# Nanobody variants against ribosomal protein bS20

The target is bS20, a protein of the small ribosomal subunit in bacteria.

Target sequence: MATHKSAMKRARQNERRRLRNKSIRTRVKNVIKKVRLAVERKSLEEAQQALQEAIPVIDKAASKGVLHKRNAARKISRLTRKVNQLAASQSS

The site is a helical surface. On the target, hydrophobic Ile55, Pro56, Ala72, Ala73 and Ile76 lie among polar Gln49, Gln52, Ser77 and Thr80, acidic Asp59 and basic Lys69.

Starting nanobody: DVQLVESGGGLVQAGGSLRLSCAASGFTFGDPYMYWGRQAPGKGREWVSLINKDGTLMAYASSVKGRFTISRDNAKNTLYLQMNNLKPEDTALYYCAKNDKSGGRYYPSWGQGTQVTVSS

A model of the two together, with the target as the first chain:
């Protein structure tokens, strides 16, 4: 049956995963907020920068199982729409 | 160094299909994310679609979702956009791009573009 050593190994792995997942969720929230704030400020350059930073963070969250892939794709599409709308309003 | 060359554009009737290609060179390991954008005359550049390095994450603008499919062939450093059920509003100069990082900032590098014209 599972040994005490095996149970301790699983417990350590679970705690490392929990901390990693919390960190990834926090990063996702922060990069999305950065895009929203840049769009709110009407700064196209900052919004594009924030979007380019957000995409790899959201992708990593999906690859690590923190977000479902469809949810990650939806988040990226919605952020991209906001940046596209800002670009259209500034005749760039 | 980095070169992005789009091809496959042309004149097509509404409801038709086109397949765009983007040949990339000068970066085989540098940037995992590739994009398609488009720009109609007198309008701003619109993001259309993106794909990550291994194709496990793809995202689309709502205006093209269900009609366009992004893909990539990493062995050939080539990005594709399959465009089905084309509409006149899809008429634009289509650009591919990659995510670049310089001086601690991200910015897209765009190609020259390939023209897509959809007649009714």
């Amino acid at each position: 049956m599972a040994t005490h050593k095996s149970a301790m190994k699983r417990a350590r792995q679970n705690e490392r995963r929990r901390l990693r997942n919390k960190s990834i969720r926090t990063r996702v929230k922060n990069v999305i907020k950065k895009v929203r704030l840049a769009v709110e400020r009407k700064s196209l350059e900052e919004a594009q920068q924030a979007l380019q930073e957000a995409i790899p963070v959201i992708d990593k969250a999906a690859s690590k199982g923190v977000l479902h892939k469809r949810n990650a794709a939806r988040k990226i599409s919605r952020l991209t729409r906001k940046v596209n709308q800002l670009a259209a309003s500034q005749s760039s | 160094d980095v070169q992005l060359v789009e091809s496959g554009g042309g004149l097509v009737q509404a409801g038709g299909s086109l397949r765009l290609s983007c040949a990339a060179s000068g970066f085989t390991f540098g940037d995992p994310y590739m994009y398609w954008g488009r720009q109609a005359p007198g309008k701003g550049r619109e993001w259309v679609s993106l794909i990550n390095k291994d194709g496990t994450l793809m995202a689309y603008a709502s205006s093209v979702k269900g009609r366009f499919t992004i893909s990539r062939d990493n062995a050939k450093n080539t990005l594709y956009l399959q465009m089905n059920n084309l509409k006149p509003e899809d008429t634009a100069l289509y650009y591919c791009a990659k995510n670049d990082k310089s001086g601690g900032r991200y910015y897209p590098s765009w190609g020259q573009g390939t023209q897509v014209t959809v007649s009714s």

All structures and binding effects here are computed, and only experiments could confirm them. Numbering runs sequentially along each chain, without an antibody scheme. Target residues are always identified as such, and all others belong to the binder. Each variant is made from the running best, initially the starting nanobody, and compared with it.

## Y33H and Y106R

Q: Tyr33 in CDR1 rests against target Ile55 and Pro56 and hydrogen-bonds to target Asp59. Tyr106 in CDR3 contacts target Gln52 and Glu53, and its backbone bonds to target Gln49. Are Y33H and Y106R likely to reinforce the interaction?

A: No, they likely undermine it. The variant has no reliable modelled placement, so its contacts are unknown. Losing the broad tyrosine rings may cost packing, but neither edit can be blamed alone.

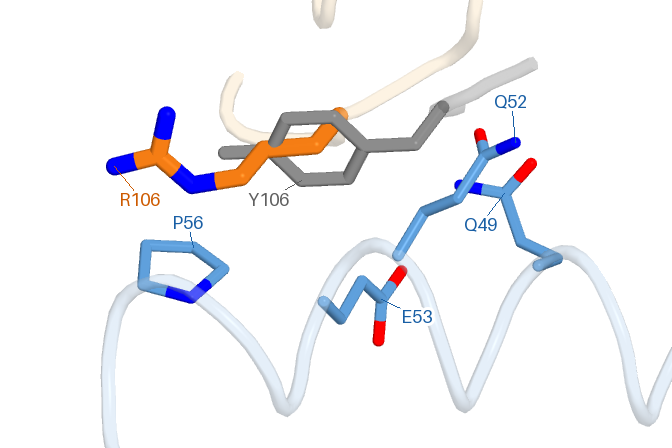
Y106R is shown with the old side chain in gray, the new one in orange, and target Gln49, Gln52, Glu53 and Pro56 in blue. Only one of the repeated predictions is pictured each time, with dashes for its possible hydrogen bonds; some don't hold up in repeat predictions, and the text doesn't count them.

## Y35M and L50K

Q: Tyr35 in CDR1 hydrogen-bonds to target Gln52, while Leu50 in CDR2 sits against target Ile55 and Ile76. If I introduce Y35M and L50K, does predicted binding go down?

A: Yes, it is predicted to drop sharply. The binding geometry is uncertain, but methionine lacks tyrosine's hydroxyl, and lysine would bring a charge to a hydrophobic patch. Either could be costly.

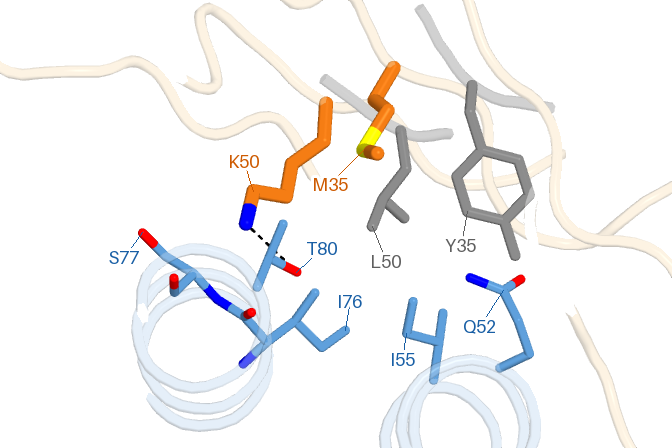
L50K and Y35M are shown with target Gln52, Ile55, Ile76, Ser77 and Thr80.

## L57W and Y106M

Q: Leu57 in CDR2 contacts target Asp59, Ala72 and Ile76, and Tyr106 meets target Gln49, Gln52 and Glu53. I'm deciding whether to order the variant with L57W and Y106M. Is it expected to bind better or worse than the running best?

A: Worse; predicted binding drops. No dependable arrangement emerges. Tryptophan may be too bulky for leucine's space, or methionine may be a poor substitute for a flat ring.

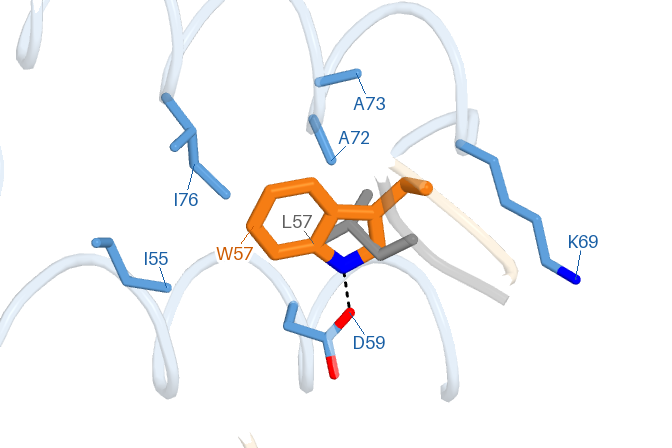
L57W is shown among target Ile55, Asp59, Lys69, Ala72, Ala73 and Ile76.

## T56S and N99R

Q: Thr56 in CDR2 grazes target Lys69, and Asn99 in CDR3 packs against and hydrogen-bonds to target Gln52. Is the variant with T56S and N99R predicted to be a poorer binder than the running best?

A: No, it is predicted to be a better binder, and both edits are carried forward. Ser56 still only grazes target Lys69. Arg99 bonds to the backbone of target Gln52 and reaches target Pro56. Its greater reach is a plausible reason, although the serine may contribute too.

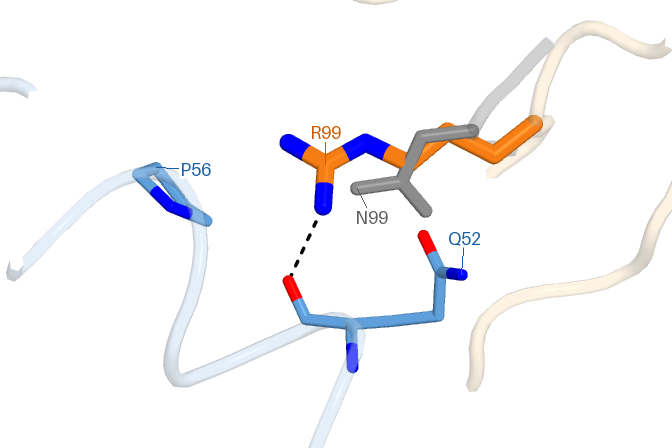
N99R is shown beside target Gln52 and Pro56.

## L57Y and Y106L

Q: Leu57 now contacts target Asp59, Ala72, Ala73 and Ile76. Tyr106 lies against target Gln52, with its backbone bonded to target Gln49. Are L57Y and Y106L together positive, negative or null for predicted affinity?

A: Strongly negative, most likely. The model cannot place this variant with confidence. As before, a larger ring at position 57 accompanies the loss of Tyr106, so possible crowding cannot be separated from lost packing.

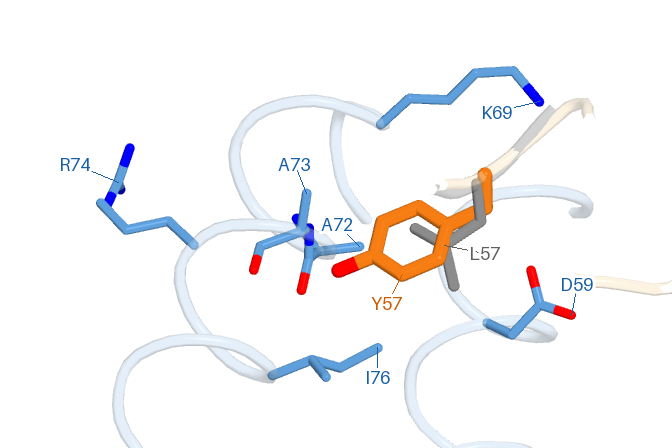
L57Y is overlaid on the earlier design's pose, with target Asp59, Lys69, Ala72, Ala73, Arg74 and Ile76.

## L57I and R99Q

Q: Leu57 touches target Asp59, Ala72, Ala73 and Ile76, while Arg99 meets target Pro56 and the backbone of target Gln52. Suppose L57I and R99Q are introduced. What happens to predicted binding?

A: It probably weakens. Ile57 keeps only target Asp59 and Ala73, while Gln99 bonds to the backbone and side chain of target Gln52 but leaves target Pro56. Ala59 gains contact with target Ser77, which loses its hydrogen bond to the backbone of framework Tyr60. The losses may outweigh glutamine's added bonding.

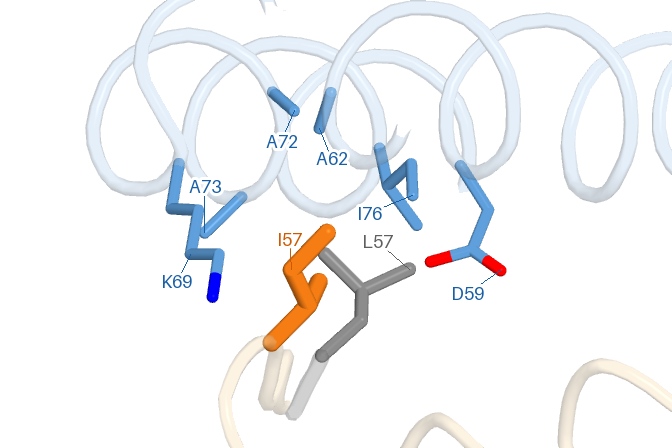
L57I is shown with target Asp59, Ala62, Lys69, Ala72, Ala73 and Ile76.

## Y33K and Y106L

Q: Tyr33 covers target Ile55 and Pro56 and bonds to target Asp59, while Tyr106 engages target Gln49 and Gln52. Is the interaction likely to be reinforced by Y33K and Y106L?

A: No, it is likely to be severely undermined. There is no trustworthy geometry to inspect. Lysine could in principle pair with target Asp59, but it lacks a ring to cover the neighbouring hydrophobic surface. Replacing Tyr106 may also hurt.

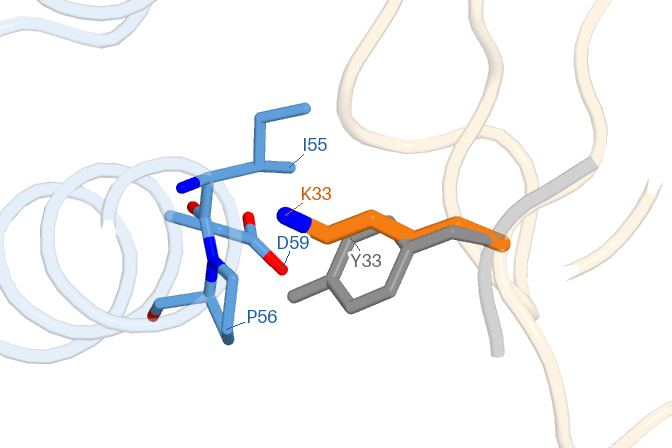
Y33K is overlaid on the earlier design's pose, beside target Ile55, Pro56 and Asp59.

## P108L

Q: Pro108 in CDR3 makes no consistent contact with the target. If I introduce P108L, does predicted binding go down?

A: No, it is predicted to rise greatly, and P108L joins the running best. Leu108 only brushes target Gln52, so direct contacts do not explain the gain. Removing proline's backbone constraint may let CDR3 take a more suitable shape, or leucine may support the loop through internal packing.

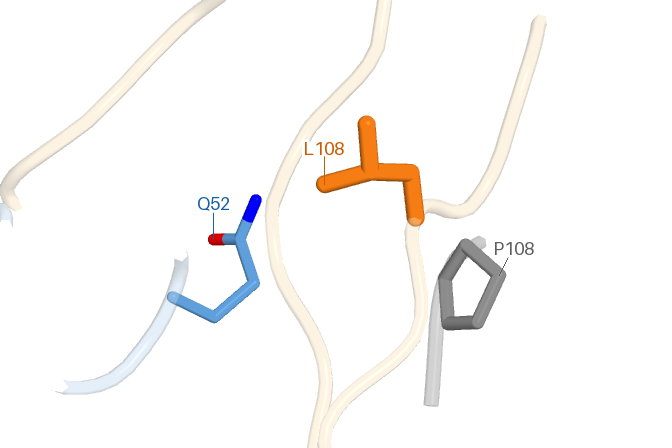
P108L is shown with target Gln52.

## L50F and S56E

Q: Leu50 now rests on target Ile55, and Ser56 lightly touches target Lys69. I'm considering ordering the variant with L50F and S56E. Is it expected to bind better or worse than the running best?

A: Better; predicted binding improves, and both edits are kept. Phe50 spans target Ile55 and Ile76, and Glu56 forms a salt bridge with target Lys69. Leu57 trades contact with target Ile76 for target Lys69. Fuller hydrophobic coverage and charge pairing could each help, though their shares are unknown.

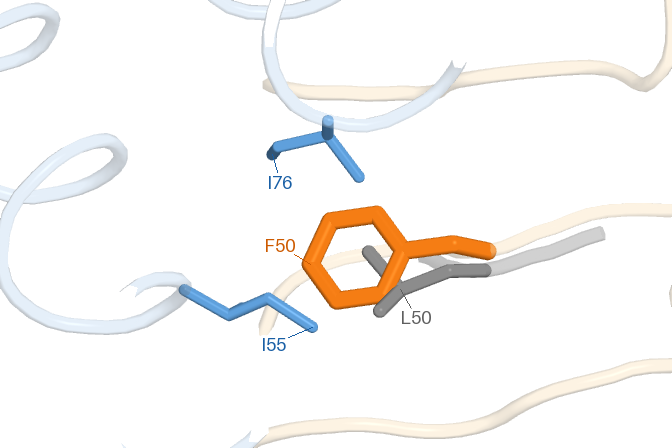
L50F is shown beside target Ile55 and Ile76.

## A59Y and R105T

Q: Ala59 in CDR2 sits against target Ala73 and Ile76, and Arg105 in CDR3 against target Gln49. Is the variant with A59Y and R105T predicted to be a poorer binder than the running best?

A: Yes, a much poorer one in the model. Neither new residue holds a lasting contact, and the nanobody shifts. Framework Gly44, Arg45 and Trp47 pick up target Ala87, Gln48 and Leu51, respectively. Meanwhile, Tyr35 loses its bond to target Gln52, Trp47 its packing on target Ser77, and Asn52 its packing on target Asp59. Tyrosine may not fit where alanine does, though R105T could share the blame.

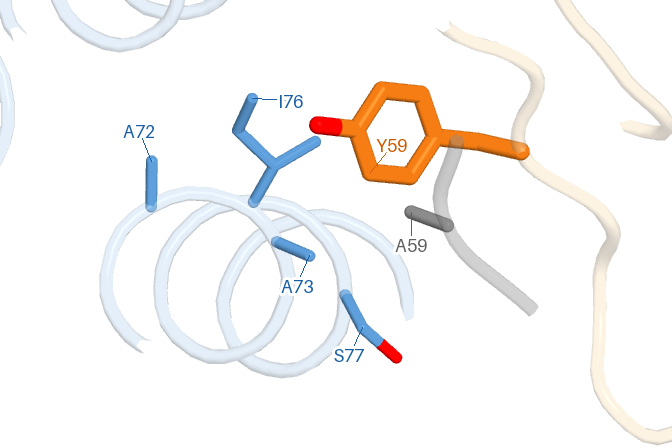
A59Y is shown with target Ala72, Ala73, Ile76 and Ser77.

## R99Y

Q: Arg99 lies against target Gln52 and bonds to its backbone. Does R99Y rate as positive, negative or null for predicted affinity?

A: Null, most likely, so Arg99 stays. Tyr99 contacts target Gln52 without the hydrogen bond, and Tyr35 gains contact with target Ile55. This suggests that a large side chain can serve here without arginine's charge.

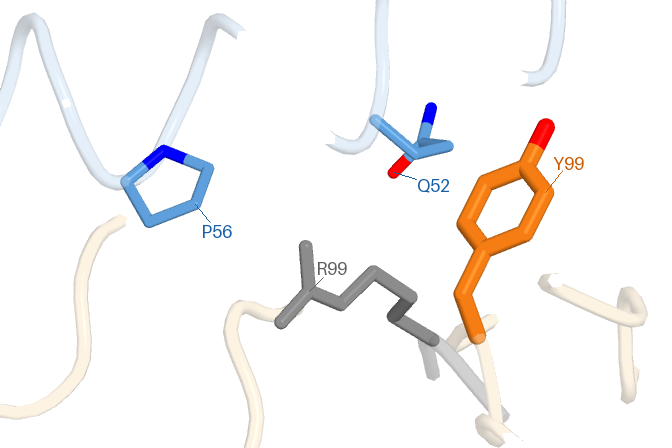
R99Y is shown beside target Gln52 and Pro56.

## Y33V and L57H

Q: Tyr33 engages target Ile55, Pro56 and Asp59, while Leu57 contacts target Asp59, Lys69, Ala72 and Ala73. Suppose Y33V and L57H are introduced. What happens to predicted binding?

A: It probably weakens greatly, and the modelled placement is too uncertain to give contacts. Valine has neither tyrosine's reach nor its hydroxyl, and polar histidine may suit leucine's niche poorly.

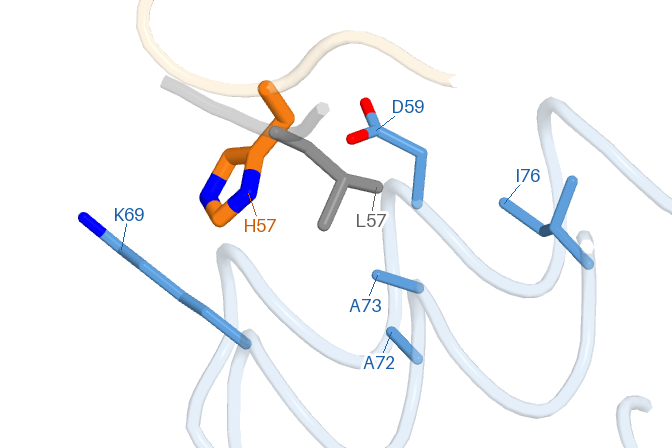
L57H is shown among target Asp59, Lys69, Ala72, Ala73 and Ile76.

## F50W and M58A

Q: Phe50 covers target Ile55 and Ile76, while Met58 in CDR2 just grazes target Ala73. Are F50W and M58A likely to reinforce the interaction?

A: No, they likely leave it as it is, and neither is kept. Trp50 adds contact with target Asp59, and Ala58 still grazes target Ala73, but Leu57 loses target Ala72 and Ala73. The gains and losses may cancel.

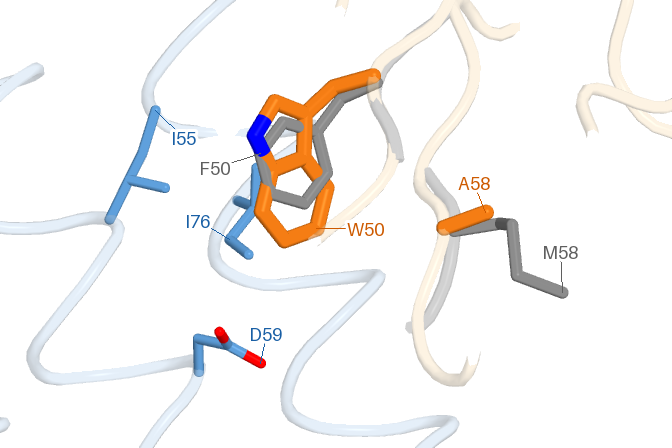
F50W and M58A are shown with target Ile55, Asp59 and Ile76.

## L57I and R105K

Q: Leu57 touches target Asp59, Lys69, Ala72 and Ala73, and Arg105 rests on target Gln49. If I introduce L57I and R105K, does predicted binding go down?

A: No, it is predicted to hold steady, and the running best is unchanged. Ile57 retains only target Lys69 and Ala73, while Lys105 keeps target Gln49 and adds a salt bridge to target Glu45. Ala59 trades target Ala73 for target Ser77, and Arg99 reaches target Pro56. The new contacts may offset isoleucine's reduced packing.

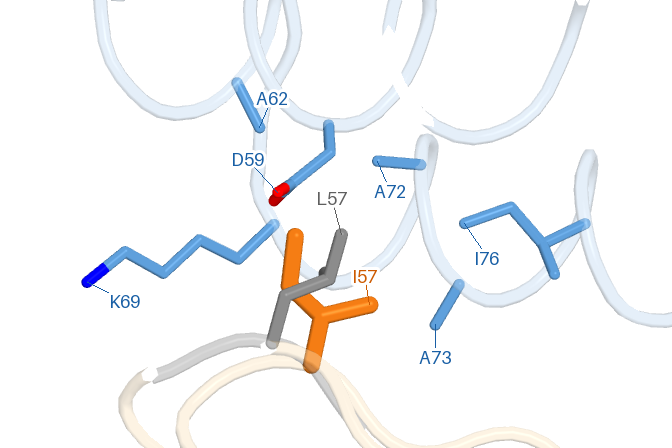
L57I is shown among target Asp59, Ala62, Lys69, Ala72, Ala73 and Ile76.

## Y33L and Y35H

Q: Tyr33 covers target Ile55 and Pro56 and bonds to target Asp59, while Tyr35 bonds to target Gln52. Before I order the variant with Y33L and Y35H, should I expect better or worse binding than the running best?

A: Much worse; predicted binding drops steeply. Leu33 keeps target Ile55 and Pro56 but loses target Asp59, and His35 only skims target Gln52 and Ile55. Hydrophobic contact alone appears insufficient, which suggests that the reach and hydroxyl of one or both tyrosines matter.

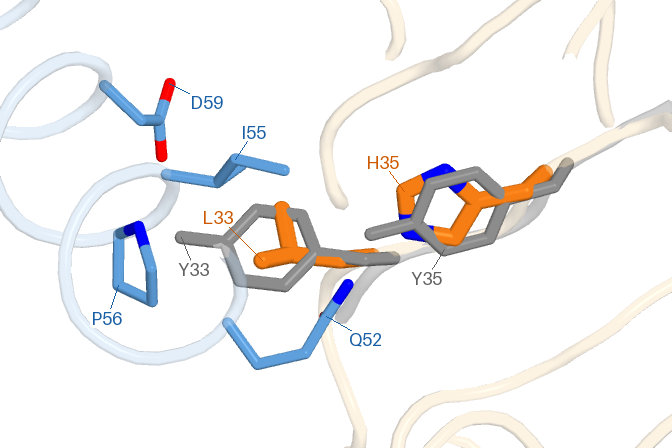
Y33L and Y35H are shown with target Gln52, Ile55, Pro56 and Asp59.

## R99S and R105N

Q: Arg99 contacts target Gln52 and bonds to its backbone, while Arg105 lies against target Gln49. Is the variant with R99S and R105N predicted to be a poorer binder than the running best?

A: Yes, it is modelled as poorer. Asn105 retains target Gln49, but Ser99 scarcely reaches target Gln52. Tyr35 gains packing on target Ile55, and Leu108 on target Gln52. Serine may simply be too short, although its effect is not isolated.

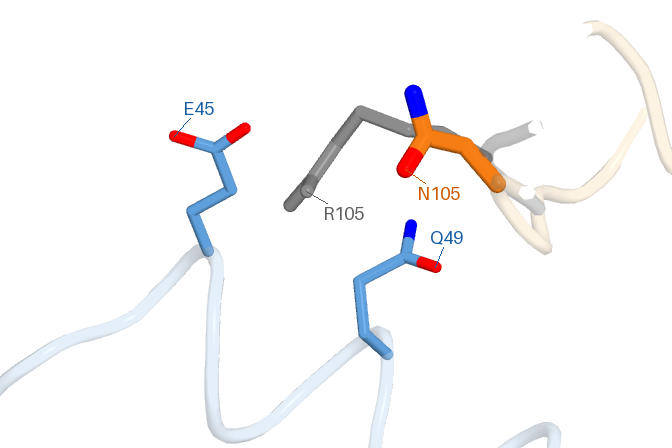
R105N is shown beside target Glu45 and Gln49.

## R99Q and L108A

Q: Arg99 packs against and bonds to target Gln52, which Leu108 only brushes. Are R99Q and L108A together positive, negative or null for predicted affinity?

A: Negative, most likely. Gln99 bonds to the backbone and side chain of target Gln52, and Ala108 still brushes it. Tyr35 gains target Ile55, framework Glu46 gains target Asn84, and Trp47 trades target Ser77 for target Leu51. These contacts do not clearly explain the decline. Both Gln99 variants fare worse, hinting that bulk matters there, but alanine may also support the loop less well.

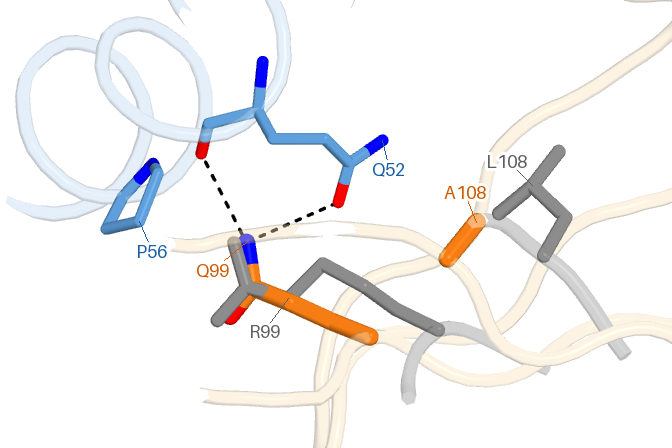
R99Q and L108A are shown with target Gln52 and Pro56.

## N52T

Q: The binder's Asn52, in CDR2, packs against and hydrogen-bonds to target Asp59. Suppose N52T is introduced. What happens to predicted binding?

A: It probably weakens greatly. Thr52 makes only glancing contact with target Asp59. This edit stands alone, so the loss belongs to it. The shorter, branched threonine probably cannot put a hydrogen-bond donor where asparagine's amide does.

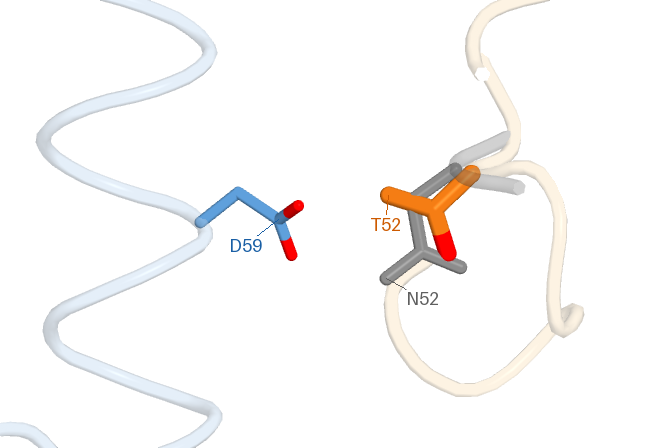
N52T is shown beside target Asp59.

## The overall best design

The overall best carries L50F, T56E (by way of serine), N99R and P108L. It is predicted to bind far better than the start, with a confidently modelled interface.

Final sequence: DVQLVESGGGLVQAGGSLRLSCAASGFTFGDPYMYWGRQAPGKGREWVSFINKDGELMAYASSVKGRFTISRDNAKNTLYLQMNNLKPEDTALYYCAKRDKSGGRYYLSWGQGTQVTVSS

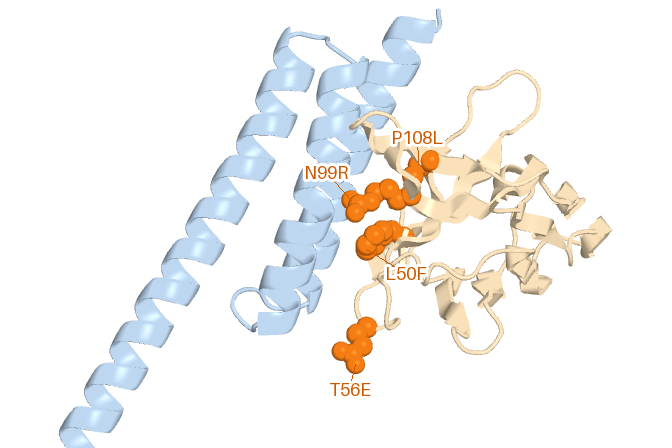
The whole final complex is shown with the target in pale blue, the binder in pale orange, and side chains that differ from the start as orange spheres.

## What this target wants from a binder

The predictions favor covering target Ile55, Pro56 and Ile76 with aromatic rings and surrounding them with well-placed polar contacts. Tyr33 and Phe50 supply the rings, with tryptophan tolerated at position 50 alongside M58A. Target Asp59 takes hydrogen bonds from Tyr33 and Asn52, and the evidence for Asn52 is the most direct. Glu56 complements target Lys69.

Around target Gln49 and Gln52, the favored residues are Tyr35, Tyr106 and a large side chain at position 99, either arginine or tyrosine. Arginine or lysine appears suitable at position 105. Leucine is strongly favored over proline at position 108, despite little direct contact. Along target Ala72 to Thr80, the predictions favor a medium aliphatic residue at position 57 and a small one at 59, supported by framework Trp47 and the Tyr60 backbone.

The predictions argue against threonine at binder position 52. With less certainty, because the edits come in pairs, they also argue against replacing the interface tyrosines, or putting a charge at binder position 50, rings at 57 or 59, or smaller polar residues at 99.